The target was a nucleotidyltransferase domain-containing protein from Bacteroidota.

Target sequence: MITPDLQNQITLAIKALEPEKIILFGSHAYGHTQQDSDIDLLVIKNIPPEKVKEYRLLVRKKLWEKFKGQGKGFDILVDSSDRIKERISLGDLFYDEIIKKGKVIYA

Starting nanobody, numbered sequentially along the chain: EVQLVESGGGLVQAGESLRLSCAASGSTYRPKLMGWYRQPPGKQREGVAAITSGGRERYAESVKGRFAISKANAKNTVYLQMNSLRPEDTAVYYCKVLIRGQFYWGQGTQVTVSS

In silico complex, binder last:
Amino acid sequence: MITPDLQNQITLAIKALEPEKIILFGSHAYGHTQQDSDIDLLVIKNIPPEKVKEYRLLVRKKLWEKFKGQGKGFDILVDSSDRIKERISLGDLFYDEIIKKGKVIYA
Amino acid sequence: EVQLVESGGGLVQAGESLRLSCAASGSTYRPKLMGWYRQPPGKQREGVAAITSGGRERYAESVKGRFAISKANAKNTVYLQMNSLRPEDTAVYYCKVLIRGQFYWGQGTQVTVSS
Repeated sequence: MITPDLQNQITLAIKALEPEKIILFGSHAYGHTQQDSDIDLLVIKNIPPEKVKEYRLLVRKKLWEKFKGQGKGFDILVDSSDRIKERISLGDLFYDEIIKKGKVIYA
Repeated sequence: EVQLVESGGGLVQAGESLRLSCAASGSTYRPKLMGWYRQPPGKQREGVAAITSGGRERYAESVKGRFAISKANAKNTVYLQMNSLRPEDTAVYYCKVLIRGQFYWGQGTQVTVSS
């Protein structure tokens, strides 16, 4: 689990990029934190698929600027709400796990 | 560069078993999610089974009780034990992993179940 303060810092760093929702998943969401584990985030942004790579890089830049020198690593997955819903309706088990077992930290 | 190497597919009779494996190489990072998807003839690719880094398993309803997913963390390898195979399990099976915020797919392995 991440602390409420760290959660707030993450959301404030990304907020300027106007995400729809941010979901924490992986070991930090489930209470099994190993030292040096990267923080896994699903950042939901309603943009066309061809813009996802650029948006992900911007998110990574904001987090790097905020947390450089603090030993925090982030793994960023970006997708739109419509595409996530579509994948789940077609039986996508990865998005189903993230949505159902992840922790919403910003909405 | 991440590479996924699938093996274990083939032609079997209904009621038989197969075990698929998929090794992820080219990364020092462990997958956060590993799983299997399949594309039956003329249909869209669908999820079969998934396992989290912590060992939580998920299954499609059509395979519950017959298929079992497992992993070997030291090898970054995921397995699918497919028991009591049916002709409708015929599909190309794809390994999928999530590493550092990106999805990677294997090339697929054909499983054909004859009656």

All structures and effects on binding were computed, and none was measured.

Leu98→Tyr, in CDR3 of the starting nanobody, was predicted to impair binding. The leucine had rested against a hydrophobic patch formed by target Phe25, Leu77 and Phe94. Tyrosine kept its hold on Phe25 and Leu77 but lost Phe94, suggesting that a long, rigid ring fitted the patch less well than a branched aliphatic group.

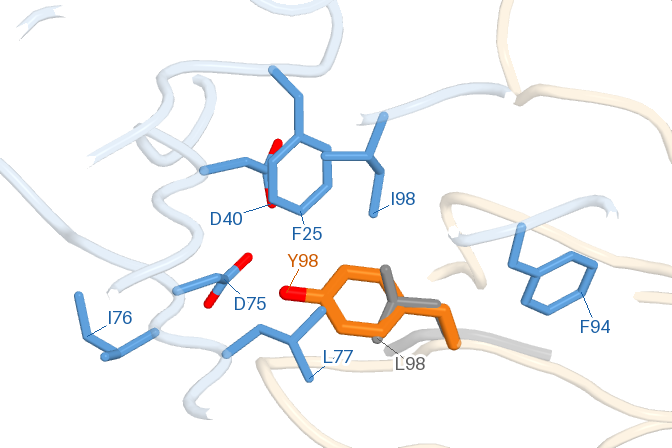
Leu98→Tyr near target Phe25, Leu77 and Phe94, with the old side chain in gray, the new one in orange and target residues in blue. In every panel, a dashed line is a polar contact in that particular model; a bond that most other predictions lack is treated as absent in the text.

Leu98→Trp made the nanobody far less likely to bind, by the model. The indole retained target Phe25 and Phe94, but left Leu77 and lay against the acidic Asp40 and Asp75. Framework Gly47 also lost its backbone hydrogen bond to target Gly91. Both aromatic replacements were probably too bulky for this site, and leucine was kept.

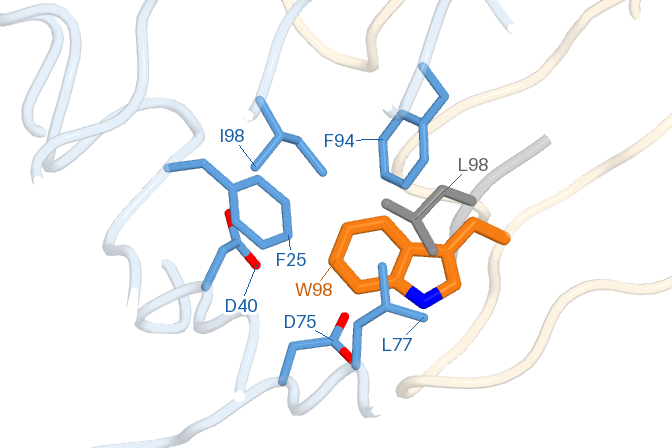
Leu98→Trp near target Phe25, Asp40, Asp75, Leu77 and Phe94.

Leu33→Val/Val97→Arg/Gly101→Asn/Phe103→Pro was predicted to impair binding severely. The variant could not be placed reliably on the target. In the parent sequence, CDR1 Leu33 had contacted target Phe94 and Ile98, while CDR3 Phe103 had covered target Leu77, Phe94 and Tyr95. Shrinking both may have stripped away hydrophobic contact, although the other edits could also have been responsible.

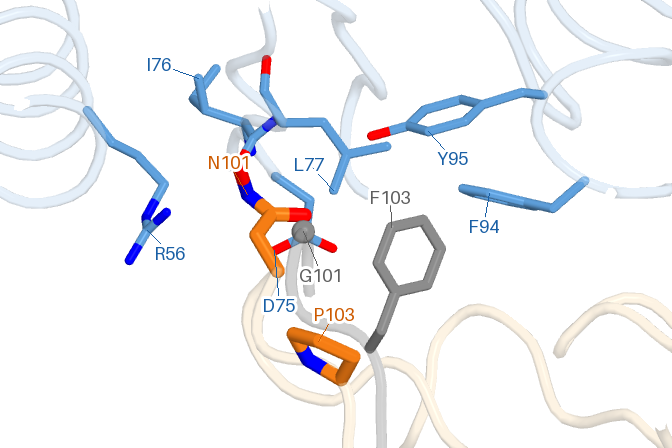
Gly101→Asn and Phe103→Pro near target Arg56, Leu77, Phe94 and Tyr95.

With Leu33→Met, binding was predicted to improve. Methionine preserved the contact with target Phe94 and exchanged Ile98 for Glu97 on the same helix. Its flexible, unbranched chain may have followed that surface more comfortably, though the contacts changed too little to establish a cause. This variant became the parent sequence.

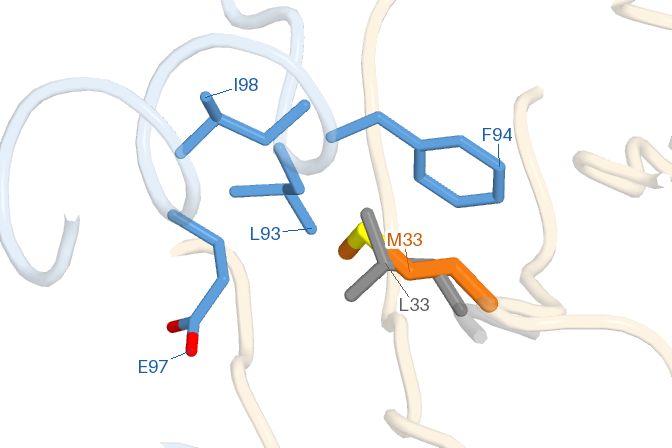
Leu33→Met near target Phe94, Glu97 and Ile98.

Lys32→Arg/Thr52→Ser/Arg56→Asp/Gln102→Asp gave a nanobody that was more likely to bind, by the model. In CDR1, Arg32 kept the lysine's salt bridges to target Asp40 and Asp75 and added a hydrogen bond to the backbone of Asp38. In CDR2, Ser52 largely withdrew from target Glu97. Binder Arg56 had paired with Glu97 but stood close to the like-charged target Lys101, and aspartate formed a salt bridge with that lysine instead. In CDR3, Asp102 turned a simple contact with target Arg56 into a salt bridge. Better charge matching was a plausible explanation, but this variant could not apportion the gain. All four edits were carried forward.

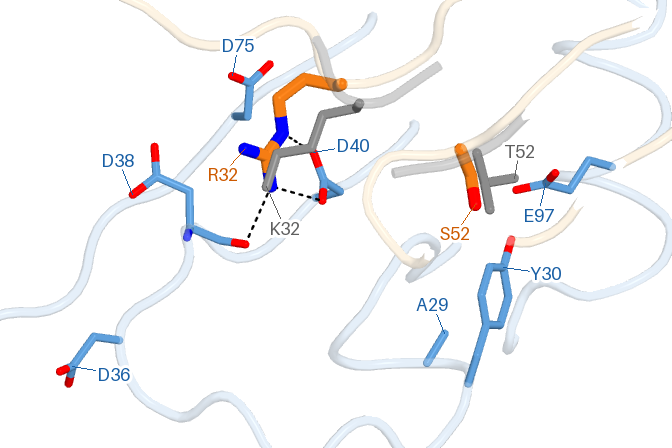
Lys32→Arg and Thr52→Ser near target Asp38, Asp40, Asp75 and Glu97.

Arg32→Asp/Gly54→Lys/Asp56→Arg/Arg58→Lys was predicted to impair binding greatly, and no dependable complex emerged. The edits put an acid where the binder had faced target Asp40 and Asp75, and restored a base opposite target Lys101. They also shortened CDR2 residue 58, which had formed a salt bridge with target Asp96. Charge repulsion was a likely contributor, though no edit was isolated.

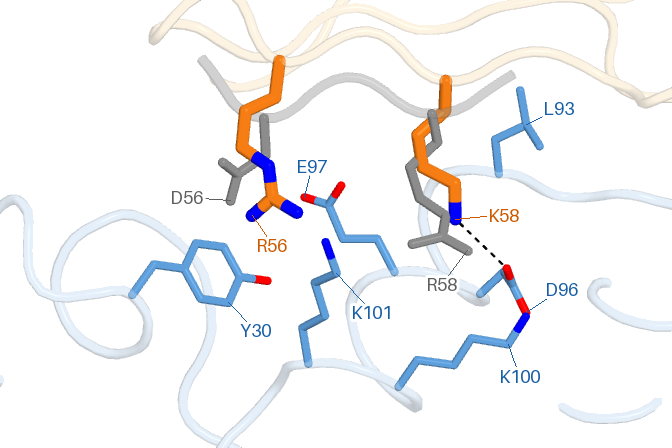
Arg58→Lys and Asp56→Arg near target Asp96, Glu97, Lys100 and Lys101.

By the model, Arg30→Ser/Ser52→Thr/Gly54→Glu/Ile99→Leu was less likely to bind than the parent sequence. Binder positions 30 and 99 had no persistent target contact before or after. Thr52 regained target Glu97, and Glu54 reached target Gly26 and Ser27, hydrogen bonding to the latter's backbone. However, binder Arg32 lost its hydrogen bond to target Asp38 and its close fit against Asp75. The new CDR2 contacts may have come at the expense of CDR1.

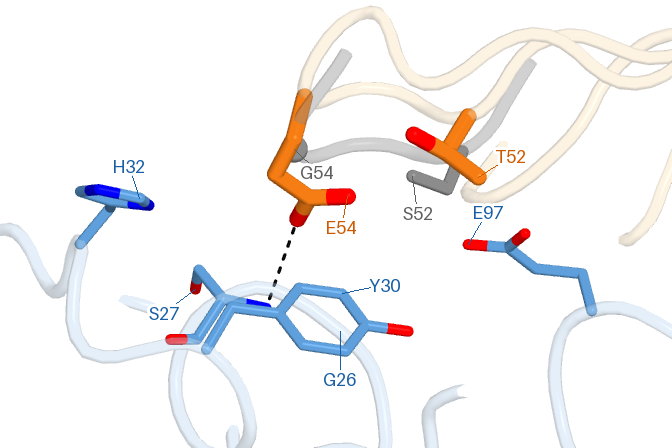
Gly54→Glu and Ser52→Thr near target Gly26, Ser27 and Glu97.

Arg100→Tyr left predicted binding essentially unchanged. Both CDR3 residues lay against target Arg60 and hydrogen bonded to it through their own backbone. Tyrosine removed a pairing of like charges without evident benefit, suggesting that the side chain mattered little here. Arginine was retained.

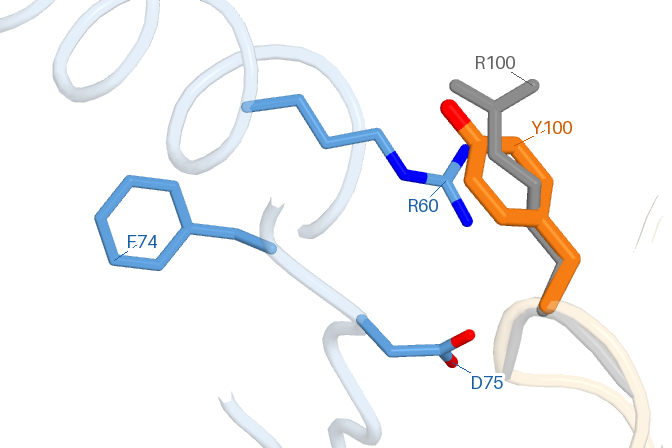
Arg100→Tyr near target Arg60, Phe74 and Asp75.

A large impairment of binding was predicted for Gly35→Ser/Ser52→Thr/Ser53→Gln/Asp102→Trp. Its position on the target was too uncertain for new contacts to be assigned. The small binder residues 35, 52 and 53 had only grazed the target, near Phe94, Glu97 and Ser27 respectively, and enlarging them may have caused crowding. Trp102 also removed the charge that had paired with target Arg56.

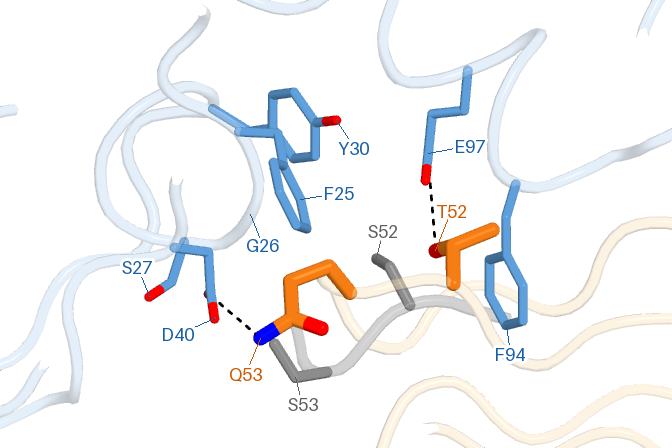
Ser53→Gln and Ser52→Thr near target Ser27, Tyr30, Asp40 and Glu97.

Ser53→Thr/Asp56→Asn/Tyr59→Ser/Gly101→Arg was much less likely to bind, by the model. It too lacked a credible binding arrangement. Asn56 neutralized the partner of target Lys101, and Arg101 placed a long, positive side chain where the glycine backbone had hydrogen bonded to target Arg56. Either could have been costly, as could the edits at binder positions 53 and 59, which had made little or no contact.

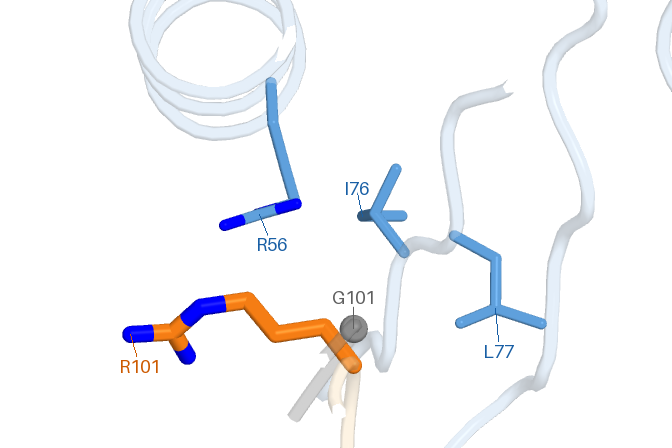
Gly101→Arg near target Arg56, Ile76 and Leu77.

For Met33→Ile/Gly54→Thr/Arg58→Phe/Gly101→Leu, binding was predicted to be heavily impaired. No trustworthy interface was obtained. Phenylalanine could not reproduce the salt bridge from binder Arg58 to target Asp96, isoleucine altered the side chain resting on the target's Phe94 helix, and both glycines gave way to branched residues. These effects could not be separated.

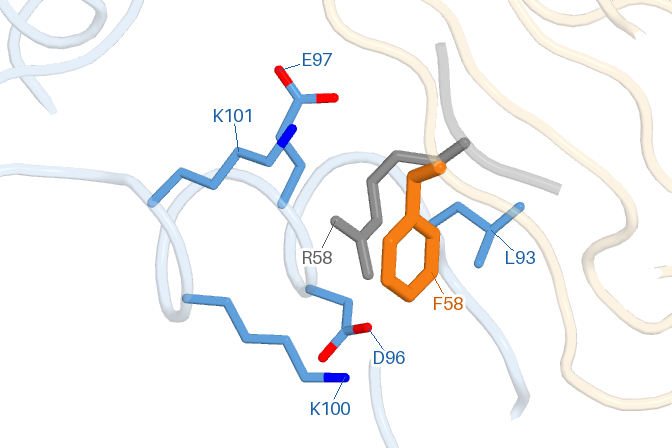
Arg58→Phe near target Asp96, Glu97 and Lys100.

Gly101→Glu, a single edit in CDR3, was predicted to impair binding sharply. The glutamate nevertheless kept the backbone hydrogen bond to target Arg56, formed salt bridges with Arg56 and Arg60, and hydrogen bonded to the backbone of Ile76. It also approached the like-charged target Asp75, while binder Arg100 and Arg32 lost their hydrogen bonds to target Arg60 and Asp38. Accommodating a side chain here apparently disturbed more than the new pairings repaid.

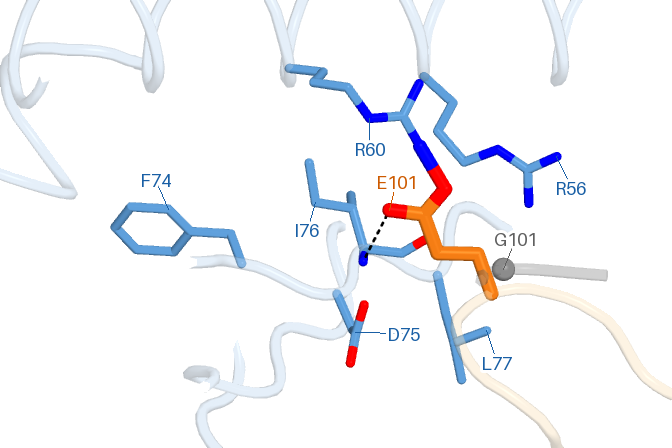
Gly101→Glu near target Arg56, Arg60, Asp75 and Ile76.

Met34→Pro left the nanobody far less likely to bind, by the model. Both residues made only marginal contact with target Phe94, but the neighbors in CDR1 were affected: Arg32 lost its hydrogen bond to target Asp38, and Met33 left target Glu97 and met Phe25. Proline restricts the backbone and lacks an amide hydrogen, so it may have distorted the segment supporting these residues.

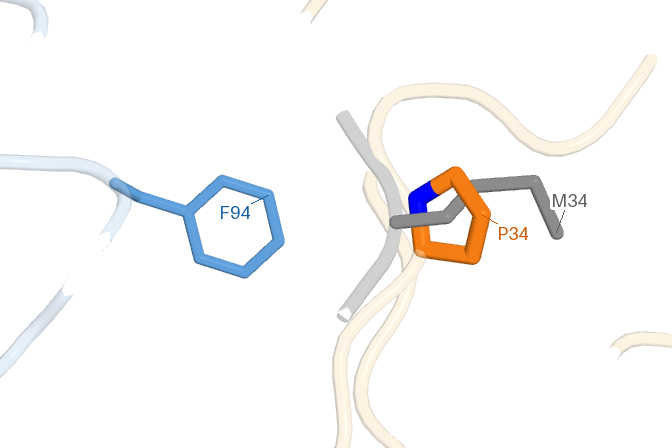
Met34→Pro near target Phe94.

The reversion Asp102→Gln was predicted to impair binding. The salt bridge to target Arg56 dwindled to a faint contact, and a new hydrogen bond from binder Ser53 to target Asp36 did not compensate. This isolated one of the edits adopted earlier as a group and supported a negative charge at position 102.

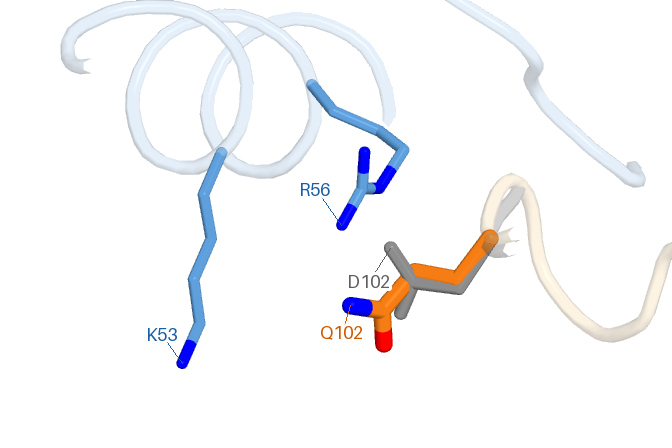
Asp102→Gln near target Lys53 and Arg56.

Ser53→Val/Asp56→Ala/Lys96→Arg/Val97→His was predicted to impair binding substantially. Val53 lost touch with the target, and Ala56 gave up the salt bridge to target Lys101. In CDR3, Arg96 kept the lysine's contacts with target Asp92 and Phe94 but came near the like-charged Arg87, while His97 remained peripheral. Binder Arg32 also lost its pairing with target Asp75, and Leu98 its contact with target Phe25. The cost could not be traced to one edit.

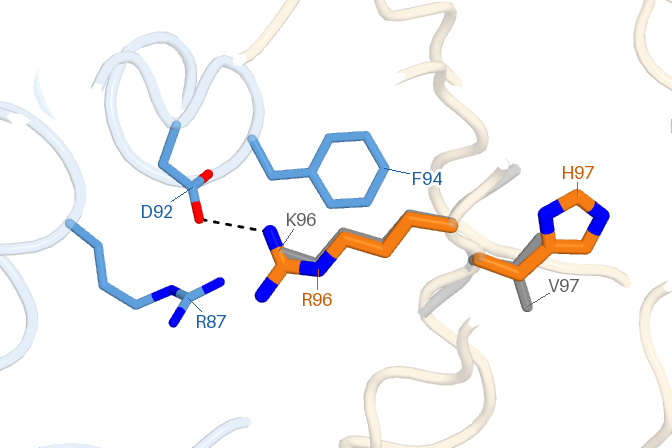
Lys96→Arg and Val97→His near target Arg87, Asp92 and Phe94.

With Gly35→Glu, the nanobody was much less likely to bind, by the model. This CDR1 glycine had just brushed target Phe94, whereas glutamate brought a negative charge close to target Asp92. Binder Met33 lost target Glu97 and Ile98, and Arg32 lost its hydrogen bond to target Asp38. Repulsion and added bulk probably outweighed the salt bridges that appeared elsewhere.

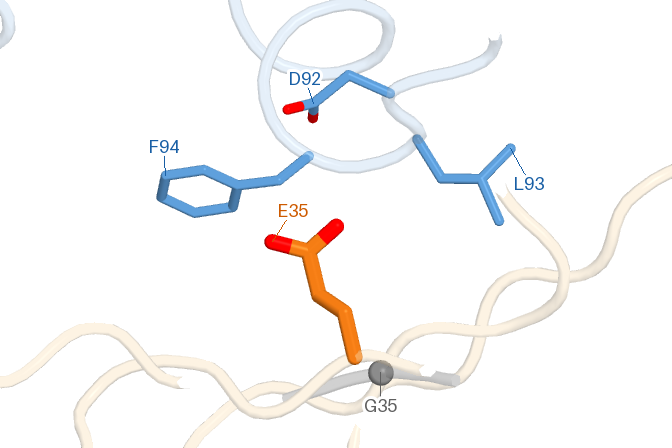
Gly35→Glu near target Asp92, Leu93 and Phe94.

Ala50→Leu had no appreciable effect on predicted binding. The larger CDR2 side chain kept the contacts with target Leu93 and Phe94 and extended to Glu97. The site seemed to have room for additional hydrophobic bulk without rewarding it, and alanine remained in the parent sequence.

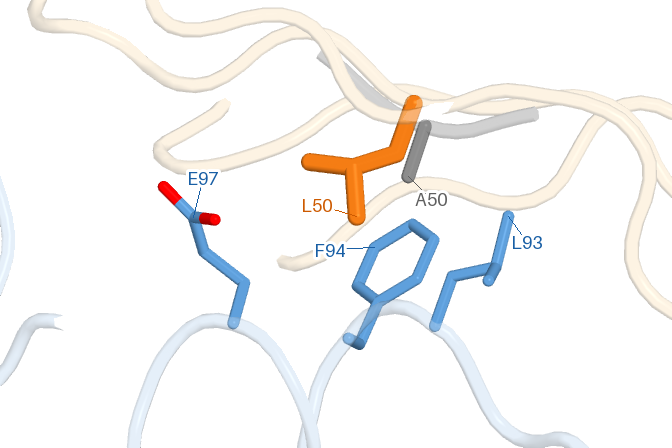
Ala50→Leu near target Leu93, Phe94 and Glu97.

Glu57→Pro was predicted to improve binding. Neither residue made a sustained contact with the target, but binder Ser52 gained a hydrogen bond to target Glu97. The effect was presumably indirect, with proline perhaps holding CDR2 in a suitable shape. The edit joined the parent sequence.

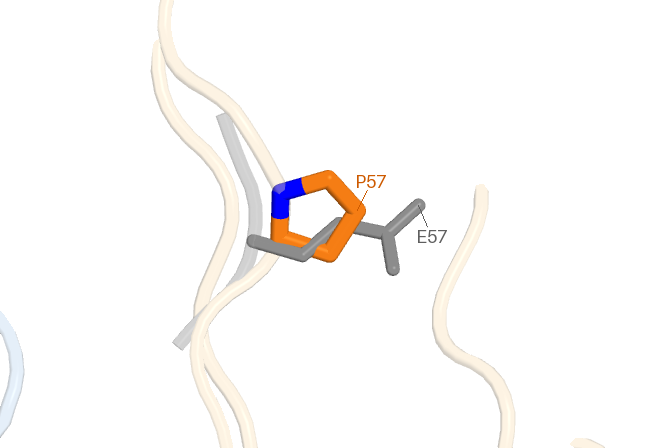
Glu57→Pro, with no target residue close enough to be drawn.

Gly101→Lys was predicted to impair binding markedly. The lysine lay against target Arg56, but the backbone hydrogen bond to that residue disappeared. Binder Asp102 lost its salt bridge to the same arginine, and Arg100 lost its hold on target Arg60. Because acidic and basic replacements both fared poorly, the position probably required glycine's small size or backbone freedom.

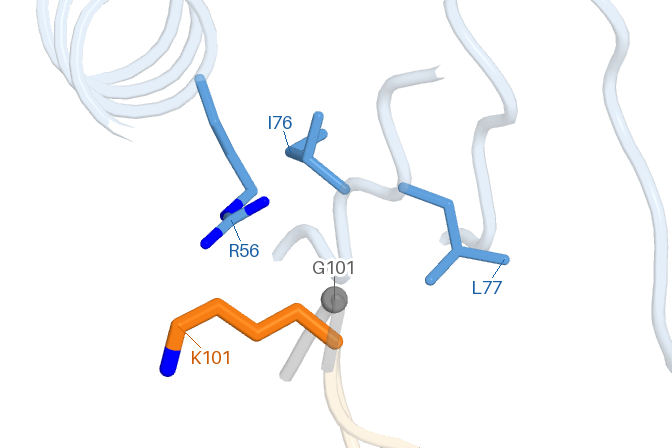
Gly101→Lys near target Arg56, Ile76 and Leu77.

The best design carried Lys32→Arg/Leu33→Met/Thr52→Ser/Arg56→Asp/Glu57→Pro/Gln102→Asp. By the model, it was far more likely to bind than the starting nanobody, and its interface was predicted with confidence.

Final sequence: EVQLVESGGGLVQAGESLRLSCAASGSTYRPRMMGWYRQPPGKQREGVAAISSGGDPRYAESVKGRFAISKANAKNTVYLQMNSLRPEDTAVYYCKVLIRGDFYWGQGTQVTVSS

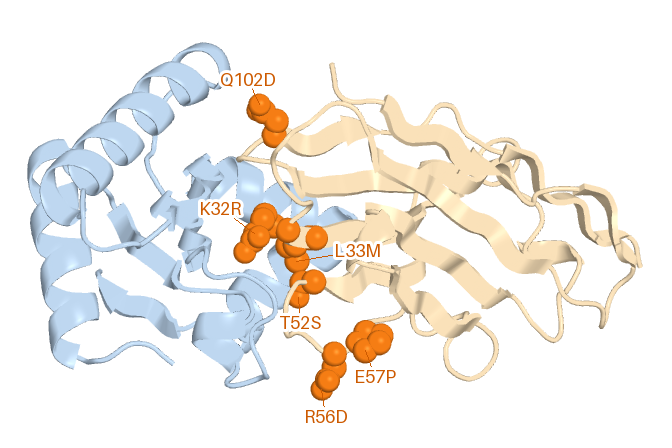
The final complex, with the target in pale blue, the binder in pale orange and side chains that differ from the start as orange spheres.

Overall, the predictions favored closely fitted hydrophobic side chains around target Phe94 and its neighbors Phe25, Leu77, Leu93, Tyr95 and Ile98. Binder Met33, Ala50, Leu98 and Phe103 supplied them, with methionine preferred to leucine at 33 and leucine preferred to large aromatics at 98.

Around this patch, the predictions favored complementary charges. Binder Arg32 engaged target Asp36, Asp40 and Asp75, Arg58 paired with target Asp96, Lys96 with target Asp92, and Asp102 with target Arg56. Of these, only Asp102 was tested alone. Binder Asp56 was retained, but its salt bridge to target Lys101 was absent from the final interface. In CDR2, the favored design had Pro57 together with small serines at 52 and 53, which hydrogen bonded to target Glu97 and Ser27. Leucine at binder position 50 and tyrosine at 100 were tolerated without gain.

The predictions disfavored replacing binder Gly101, placing an acid at position 35 beside target Asp92, and introducing proline at 34. Added contacts generally did not help when they came with the loss of those already made by CDR1 and CDR3.